Researcher: The target is a DUF2564 domain-containing protein, with this sequence: MSYEDGYKNLEQIELAIKAAQHMVGQATHSMDSEQLQAATAALEQAETQFKQALAYQGNIDEAFFAHSSALLDQATHQLEEAQDDYR

The binder is a nanobody, which starts as: QVQLQESGGGLVQAGGSLKLSCTASGLISDLFAVGWFRQIARKKREFVASIFTRGGITNYLDSVKGRFIISRDDAKNTLYLQMNSLKPEDTAVYYCAASNSIIPLRRESRVDYWGQGTQVTVSS

Co-folded model of the target and the binder:
């Protein structure tokens, strides 16, 4: 990817993270097993897009990385906490 | 596939220090997160410390903050855990761990690669 594709990838990453956060919120509210699985998949997709952007750009703004990592961590933690009682 | 190898464990008196090292078969800088977990006898492995390879953001188990320092030396392709002011409750097998996740490495379930472990024994 070029530097211009890297800029578009950042916007796509933000959208994917927001979508994943929303799906986690819905899934943990409902505790529906299909919604929990979909939320897991959305988190994985957001992370995959981020990793692809890192691989092509070599560096991403540290503030964007820290913010994005924190949002995904929060959503993943929320999802994992909701599911721990099912183990 | 990444292979991790720890070293630097041993027996130390309470109040003492040890420095653990971890090397990888590939570049540590190519991983997203690297860190340390420990297994105290008959318990699940617990998170100790982690560092992101980008930006150097660190996370620590609350009980080790201020005593343990995680660091990397990319030129030596080595991850370190400096353990100071050791207590008997720090006695455990310490594992180097790595993940391909941009999510902070805090849970055993997020680990993609484990080392073999190195014993740290802190005598009273």
């Amino acid at each position: 990817m070029s530097y211009e594709d890297g800029y578009k990838n950042l916007e796509q990453i933000e959208l994917a993270i927001k979508a994943a956060q929303h799906m986690v919120g819905q899934a943990t509210h409902s505790m529906d097993s299909e919604q929990l699985q979909a939320a897991t998949a959305a988190l994985e997709q957001a992370e995959t897009q981020f990793k692809q952007a890192l691989a092509y750009q070599g560096n991403i703004d540290e503030a964007f990385f820290a913010h994005s990592s924190a949002l995904l961590d929060q959503a993943t933690h929320q999802l994992e906490e909701a599911q721990d009682d099912y183990r | 596939q990444v292979q991790l190898q720890e070293s630097g464990g041993g027996l130390v008196q309470a109040g003492g220090s040890l420095k653990l090292s971890c090397t990888a078969s590939g570049l540590i800088s190519d991983l997203f997160a690297v860190g340390w977990f420990r297994q105290i006898a008959r318990k699940k492995r617990e998170f100790v410390a982690s560092i992101f390879t980008r930006g150097g953001i660190t996370n620590y188990l609350d009980s080790v903050k201020g005593r343990f320092i995680i660091s990397r030396d990319d030129a030596k392709n080595t991850l370190y855990l400096q353990m100071n002011s050791l207590k008997p409750e720090d006695t455990a097998v310490y594992y180097c761990a790595a993940s391909n996740s941009i999510i902070p490495l805090r849970r055993e379930s997020r680990v993609d690669y484990w080392g073999q472990g190195t014993q740290v024994t802190v005598s009273s």

How does it sit on the target?

Modeller: Every structure and outcome here is a computed prediction, with no assay behind it. Numbering runs sequentially along each chain, without an antibody scheme.

The nanobody lies against a helical surface, mainly through its third binding loop, CDR3. Its I102 rests against target E47, F50, F65 and L72, with backbone hydrogen bonds to E47 and S69, while its I103 and P104 meet target D73. Binder R106, R107 and R110 form salt bridges with target D73, E80 and E47, respectively. From CDR1, F32 touches target K51, and from CDR2, F52, R54 and I57 reach target F65, L54 and A66.

Researcher: The first mutant changes F to A at position 52 and R to I at position 54, the residues against target F65 and L54. What happens?

Modeller: The modelled interaction gets stronger, making this the incumbent, the best design so far and the base for further swaps. A52 has no lasting contact, but I54 lies against target E62 and F65, and binder F32 also reaches F65. The hydrogen bond to target S69 is lost. A branched hydrophobic residue may suit this patch better than arginine, though neither swap is tested alone.

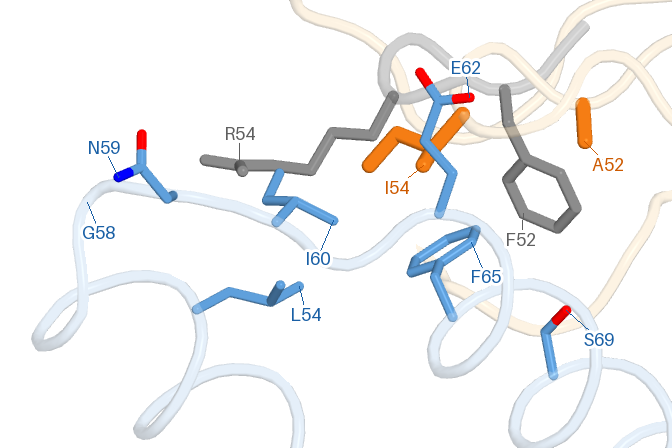
The swaps F to A at 52 and R to I at 54, old side chains gray and new orange, with target residues including L54, E62 and F65 in blue. Each close-up shows one of several predicted models, with close polar atoms joined by dashes; the discussion ignores those that don't recur across predictions.

Researcher: Binder R107 now forms salt bridges with target E80 and D84. What about R to H at position 107?

Modeller: That is a poorer predicted binder, so arginine stays. Histidine touches both acids and hydrogen bonds to D84, but the salt bridges disappear. Being shorter and mostly uncharged, it probably complements this acidic patch less well.

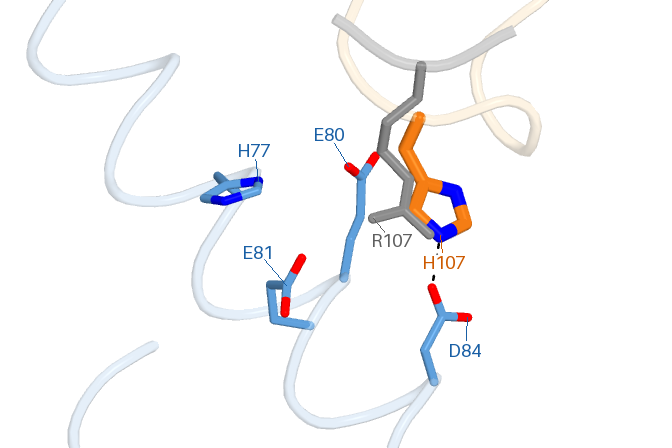
R to H at position 107, with target H77, E80, E81 and D84.

Researcher: And S to K at position 101, where serine hydrogen bonds to target E47?

Modeller: The swap is predicted to be advantageous and joins the incumbent. Lysine rests against E47 without that hydrogen bond. Binder I102 regains its backbone bond to target S69, and binder R110 gains a salt bridge to target D73. Positive charge may suit the acidic surroundings, although the lysine itself shows no salt bridge.

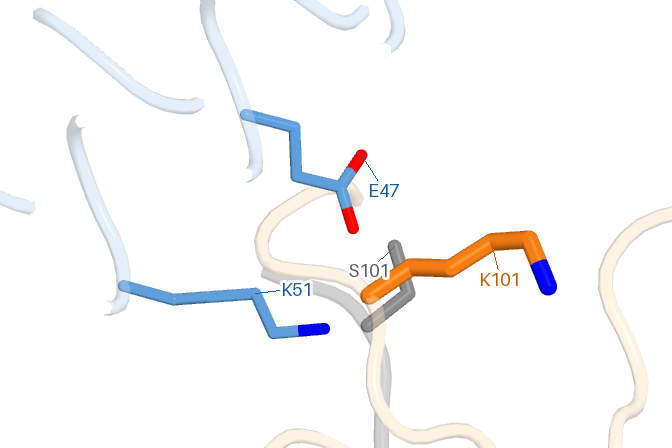
S to K at position 101, beside target E47 and K51.

Researcher: Binder P104 touches target D73, and binder R110 pairs with target D73 and E80. What follows from P to K at position 104 with R to A at position 110?

Modeller: The modelled interaction gets much weaker, and neither swap is kept. No reliable placement emerges, so there are no new contacts to read. Losing proline's rigidity, arginine's salt bridges or both could be responsible.

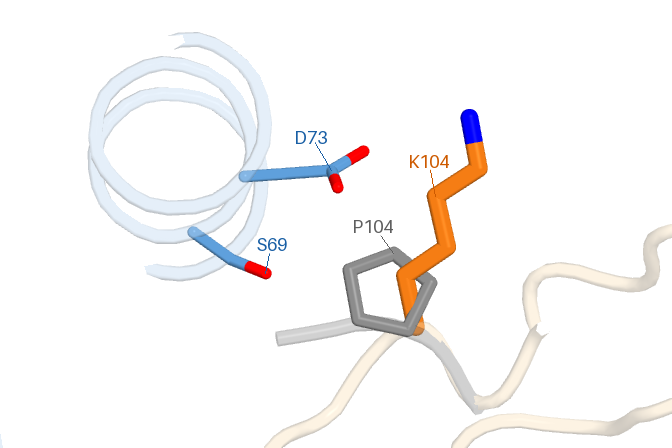
P to K at position 104, overlaid on the earlier design's pose near target S69 and D73.

Researcher: Suppose only that salt-bridging arginine changes, R to Y at position 110?

Modeller: This is predicted to be very damaging, and R110 remains. The nanobody again cannot be placed with confidence. As a single swap, it shows that the arginine matters in its own right, probably because a neutral ring cannot replace its charge between target D73 and E80.

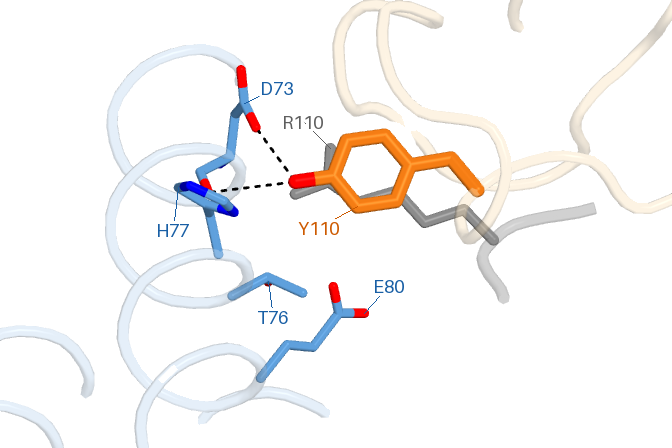
R to Y at position 110, with target D73, T76, H77 and E80.

Researcher: Take I to V at position 54 with I to F at position 102. The former touches target I60 and F65, and the latter sits among target E47, F50, K51, F65 and L72.

Modeller: The mutant is a far poorer predicted binder and is set aside. Its position on the target is uncertain. Phenylalanine may be too bulky where the binder's backbone must approach closely to hydrogen bond, but the swap at 54 could contribute.

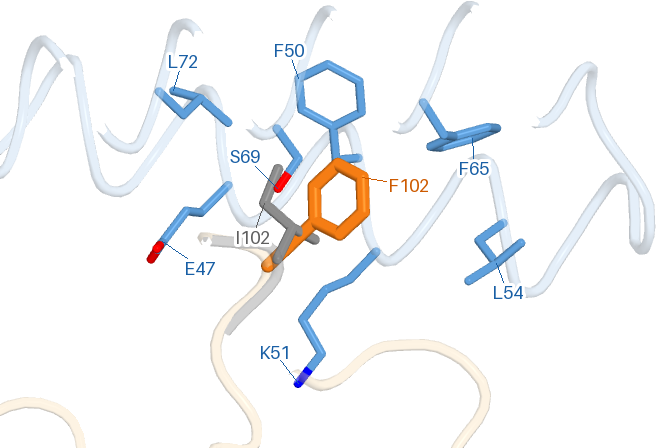
I to F at position 102, among target residues including E47, F50, F65 and L72.

Researcher: What does I to V at position 102 do in that same site?

Modeller: It strengthens the modelled interaction and is carried forward. Valine keeps the backbone bonds to target E47 and S69 and nestles against E47 and F50, while binder I54 regains target E62. Valine touches less of the target here, so the gain may reflect an easier fit for the loop.

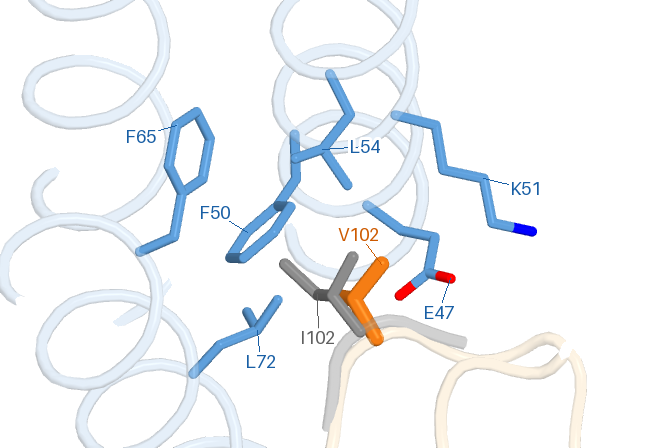
I to V at position 102, with target E47, F50, K51, L54, F65 and L72.

Researcher: Binder E108 has no consistent contact with the target. How does E to A at position 108 fare?

Modeller: Predicted binding is much weaker, so the incumbent stands. Alanine makes no lasting contact either. Binder K101 gains contact with target E47 and binder R107 a hydrogen bond to target H77, while binder I54 loses target L54. These shifts do not explain so large a drop.

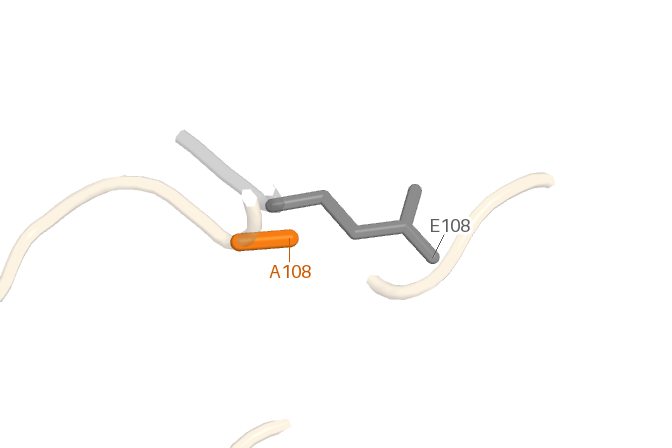
E to A at position 108, with no target residue near enough to draw.

Researcher: In CDR1, consider F to Y at position 32 with A to T at position 33. F32 touches target K51 and L54, while A33 has no regular partner.

Modeller: Together they give a better predicted binder, the new incumbent. Y32 keeps those contacts and adds target F65, while T33 stays off the interface. Tyrosine may cover the patch more fully, or threonine may help shape the loop; their effects cannot be separated.

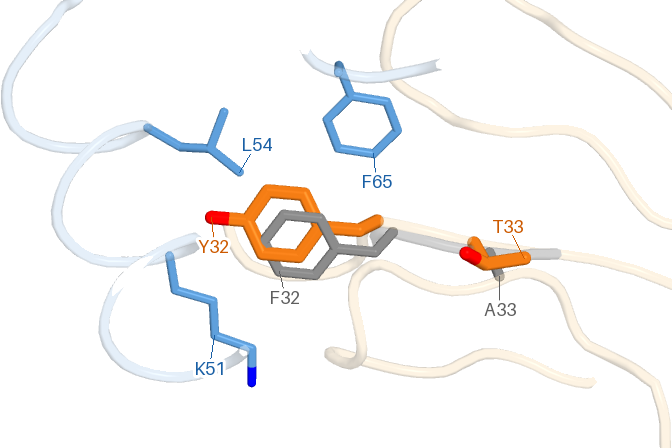
F to Y at 32 and A to T at 33, with target K51, L54 and F65.

Researcher: What about I to V at position 57, which leans on target A66?

Modeller: It is predicted to be tolerated, with no clear gain, so I57 stays. Valine only grazes A66, suggesting that this contact contributes little.

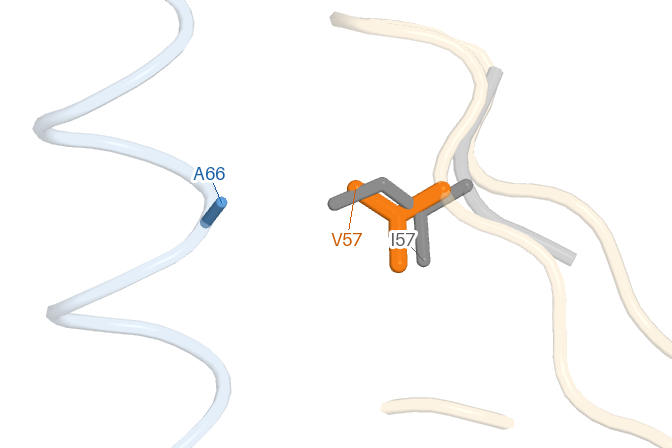
I to V at position 57, beside target A66.

Researcher: Binder E108 still lacks a steady target partner. What does E to A at position 108 do in the present incumbent?

Modeller: This time the modelled interaction is about unchanged, and the swap is not adopted. Alanine again stays clear of the target. The background differs only at binder positions 32 and 33, and the contacts do not reveal why the earlier penalty vanishes.

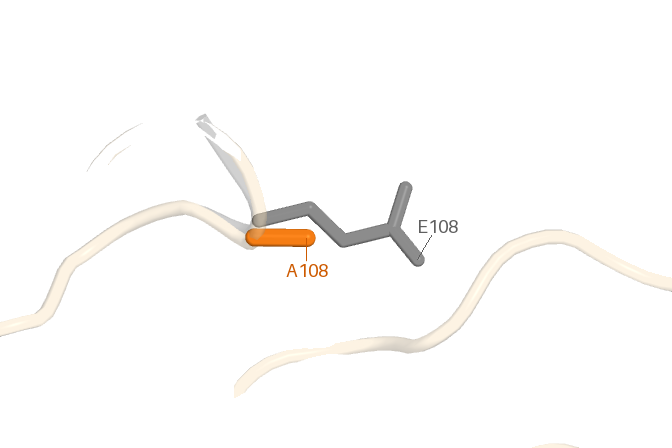
E to A at position 108, with no target residue within drawing range.

Researcher: Next is R to D at position 107 with R to V at position 110. R107 now pairs with target E80, E81 and D84, and R110 with target D73 and E80.

Modeller: The combination is predicted to be severely damaging, and both arginines stay. There is no dependable bound arrangement. Aspartate would bring negative charge to an acidic patch and valine cannot form salt bridges, so lost charge complementarity is the likely cause.

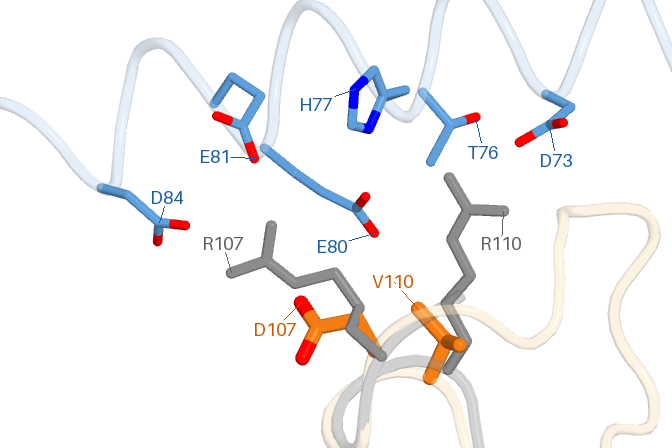
R to D at 107 and R to V at 110, overlaid on the earlier design's pose near target D73, E80, E81 and D84.

Researcher: And P to Y at position 104 with R to V at position 107? The proline meets target D73, and the arginine that same acidic cluster.

Modeller: Modelled binding falls sharply, leaving the incumbent in place. The complex is too uncertain to describe. The loss fits a need for positive charge at 107, though replacing proline might also disturb the loop.

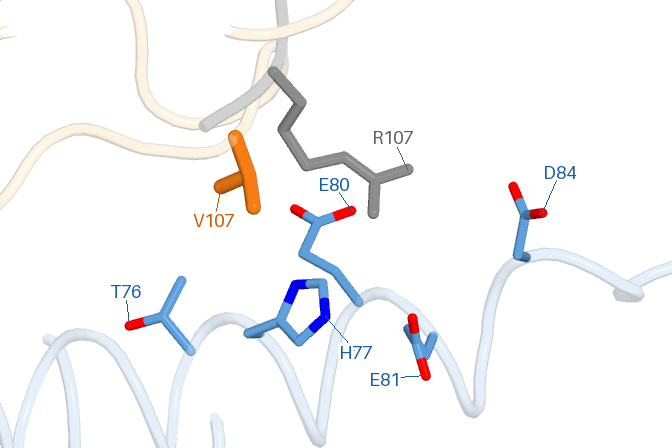
R to V at position 107, with target T76, H77, E80, E81 and D84.

Researcher: Binder K101 lies along target E47. What comes of K to F at position 101?

Modeller: A much poorer predicted binder, so lysine is retained. Phenylalanine touches target E47 and T76, but target D73 loses its salt bridge with binder R110 and its close packing with binder R106. The ring may unsettle those neighbours, besides removing a positive charge.

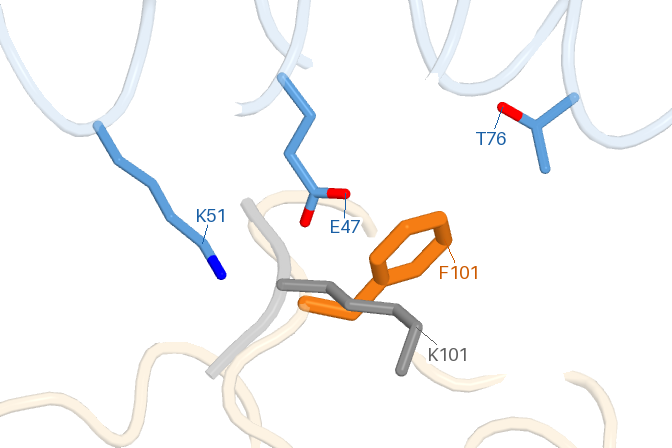
K to F at position 101, with target E47, K51 and T76.

Researcher: What if I to V at position 57 comes with E to A at position 108? Of the old residues, only I57 has a regular partner, target A66.

Modeller: Predicted binding stays about level, and the incumbent is unchanged. V57 just brushes A66 and A108 makes no lasting contact, matching each swap's separate behaviour in this background.

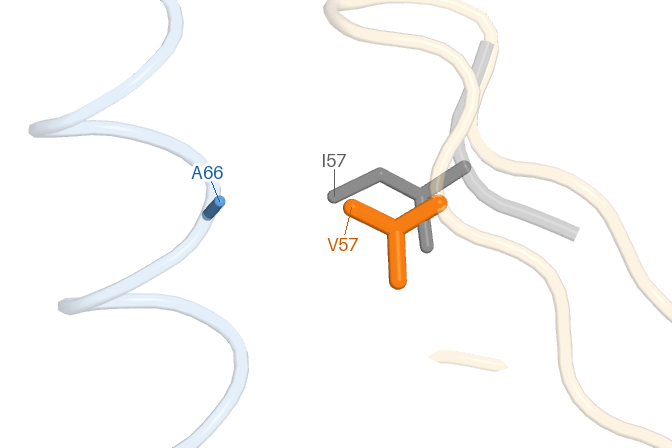
I to V at position 57, shown with target A66.

Researcher: Consider Y to F at position 32 with I to L at position 103. Y32 covers target K51, L54 and F65, and I103 covers target L72, D73 and T76.

Modeller: The modelled interaction gets far weaker, and both swaps are dropped. Each new residue keeps the same partners, so the contacts offer no explanation. Tyrosine's hydroxyl or isoleucine's branching near the backbone may matter, but this pair cannot tell us which.

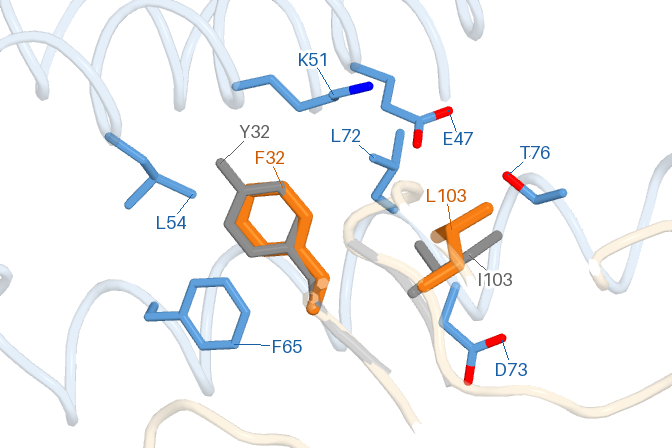
Y to F at 32 and I to L at 103, with target residues including K51, F65, L72 and D73.

Researcher: How about Y to Q at position 32, on that same patch, with R to T at position 106, which forms a salt bridge to target D73?

Modeller: They are predicted to be highly damaging and are not kept. Q32 scarcely reaches target L54, T106 has no stable contact, and binder I54 loses target I60. Removing the aromatic surface and removing the salt bridge are both plausible causes.

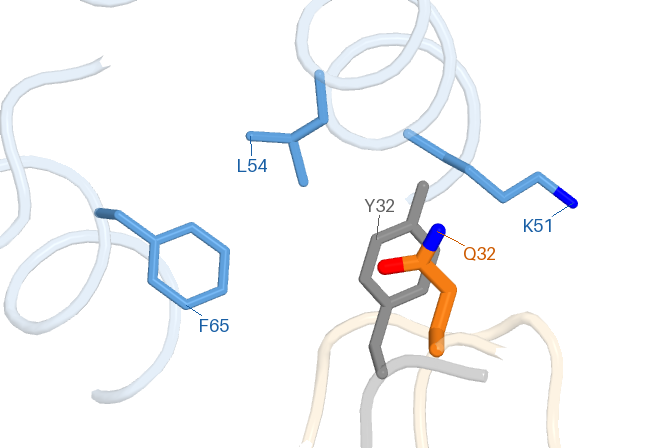
Y to Q at position 32, with target K51, L54 and F65.

Researcher: And I to N at position 57, putting a polar residue where isoleucine meets target A66?

Modeller: The prediction is that it is tolerated, without displacing the incumbent. Asparagine has no persistent target contact, again suggesting that touching A66 is dispensable.

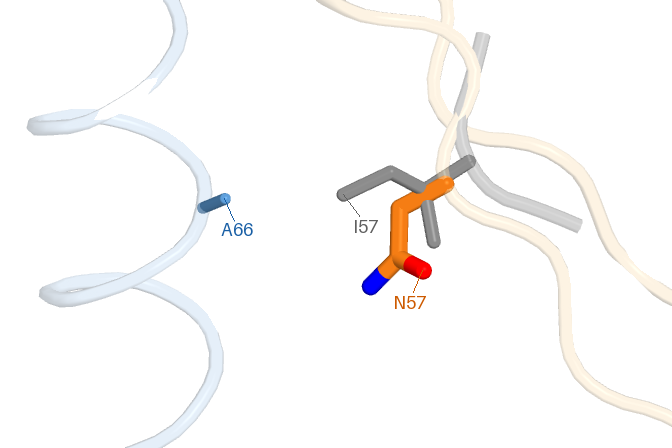
I to N at position 57, near target A66.

Researcher: Which design comes out best overall?

Modeller: The incumbent carrying Y32, T33, A52, I54, K101 and V102. It is a far better predicted binder than the start, with moderate confidence in its interface. Its sequence is: QVQLQESGGGLVQAGGSLKLSCTASGLISDLYTVGWFRQIARKKREFVASIATIGGITNYLDSVKGRFIISRDDAKNTLYLQMNSLKPEDTAVYYCAASNKVIPLRRESRVDYWGQGTQVTVSS

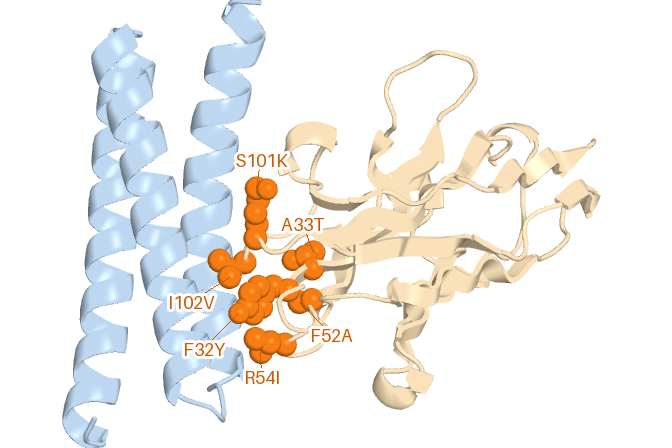
The whole final complex, target pale blue and binder pale orange, with side chains that differ from the start as orange spheres.

Researcher: So what does this target want from a binder?

Modeller: The predictions favor positive charge facing target D73, E80, E81 and D84, supplied by binder R106, R107 and R110. Single swaps support arginine at 107 and 110, while the case for 106 rests on a paired swap. At binder 101, beside target E47, lysine does better than serine or phenylalanine.

They also favor a compact hydrophobic residue at binder 102, with valine against target F50 and backbone bonds to target E47 and S69. Binder N100 adds a backbone bond to target K51. Aromatic Y32 and aliphatic I54 on the binder cover target L54 and F65, and binder I103 and P104 sit against target D73, although these positions are only changed in pairs.

Binder position 57 accepts both valine and asparagine, whereas the effect of alanine at 108 depends on the background. The predictions argue against neutralizing or reversing the arginines' charge, against an aromatic ring at 101 and possibly 102, and against assuming that similar side chains are interchangeable.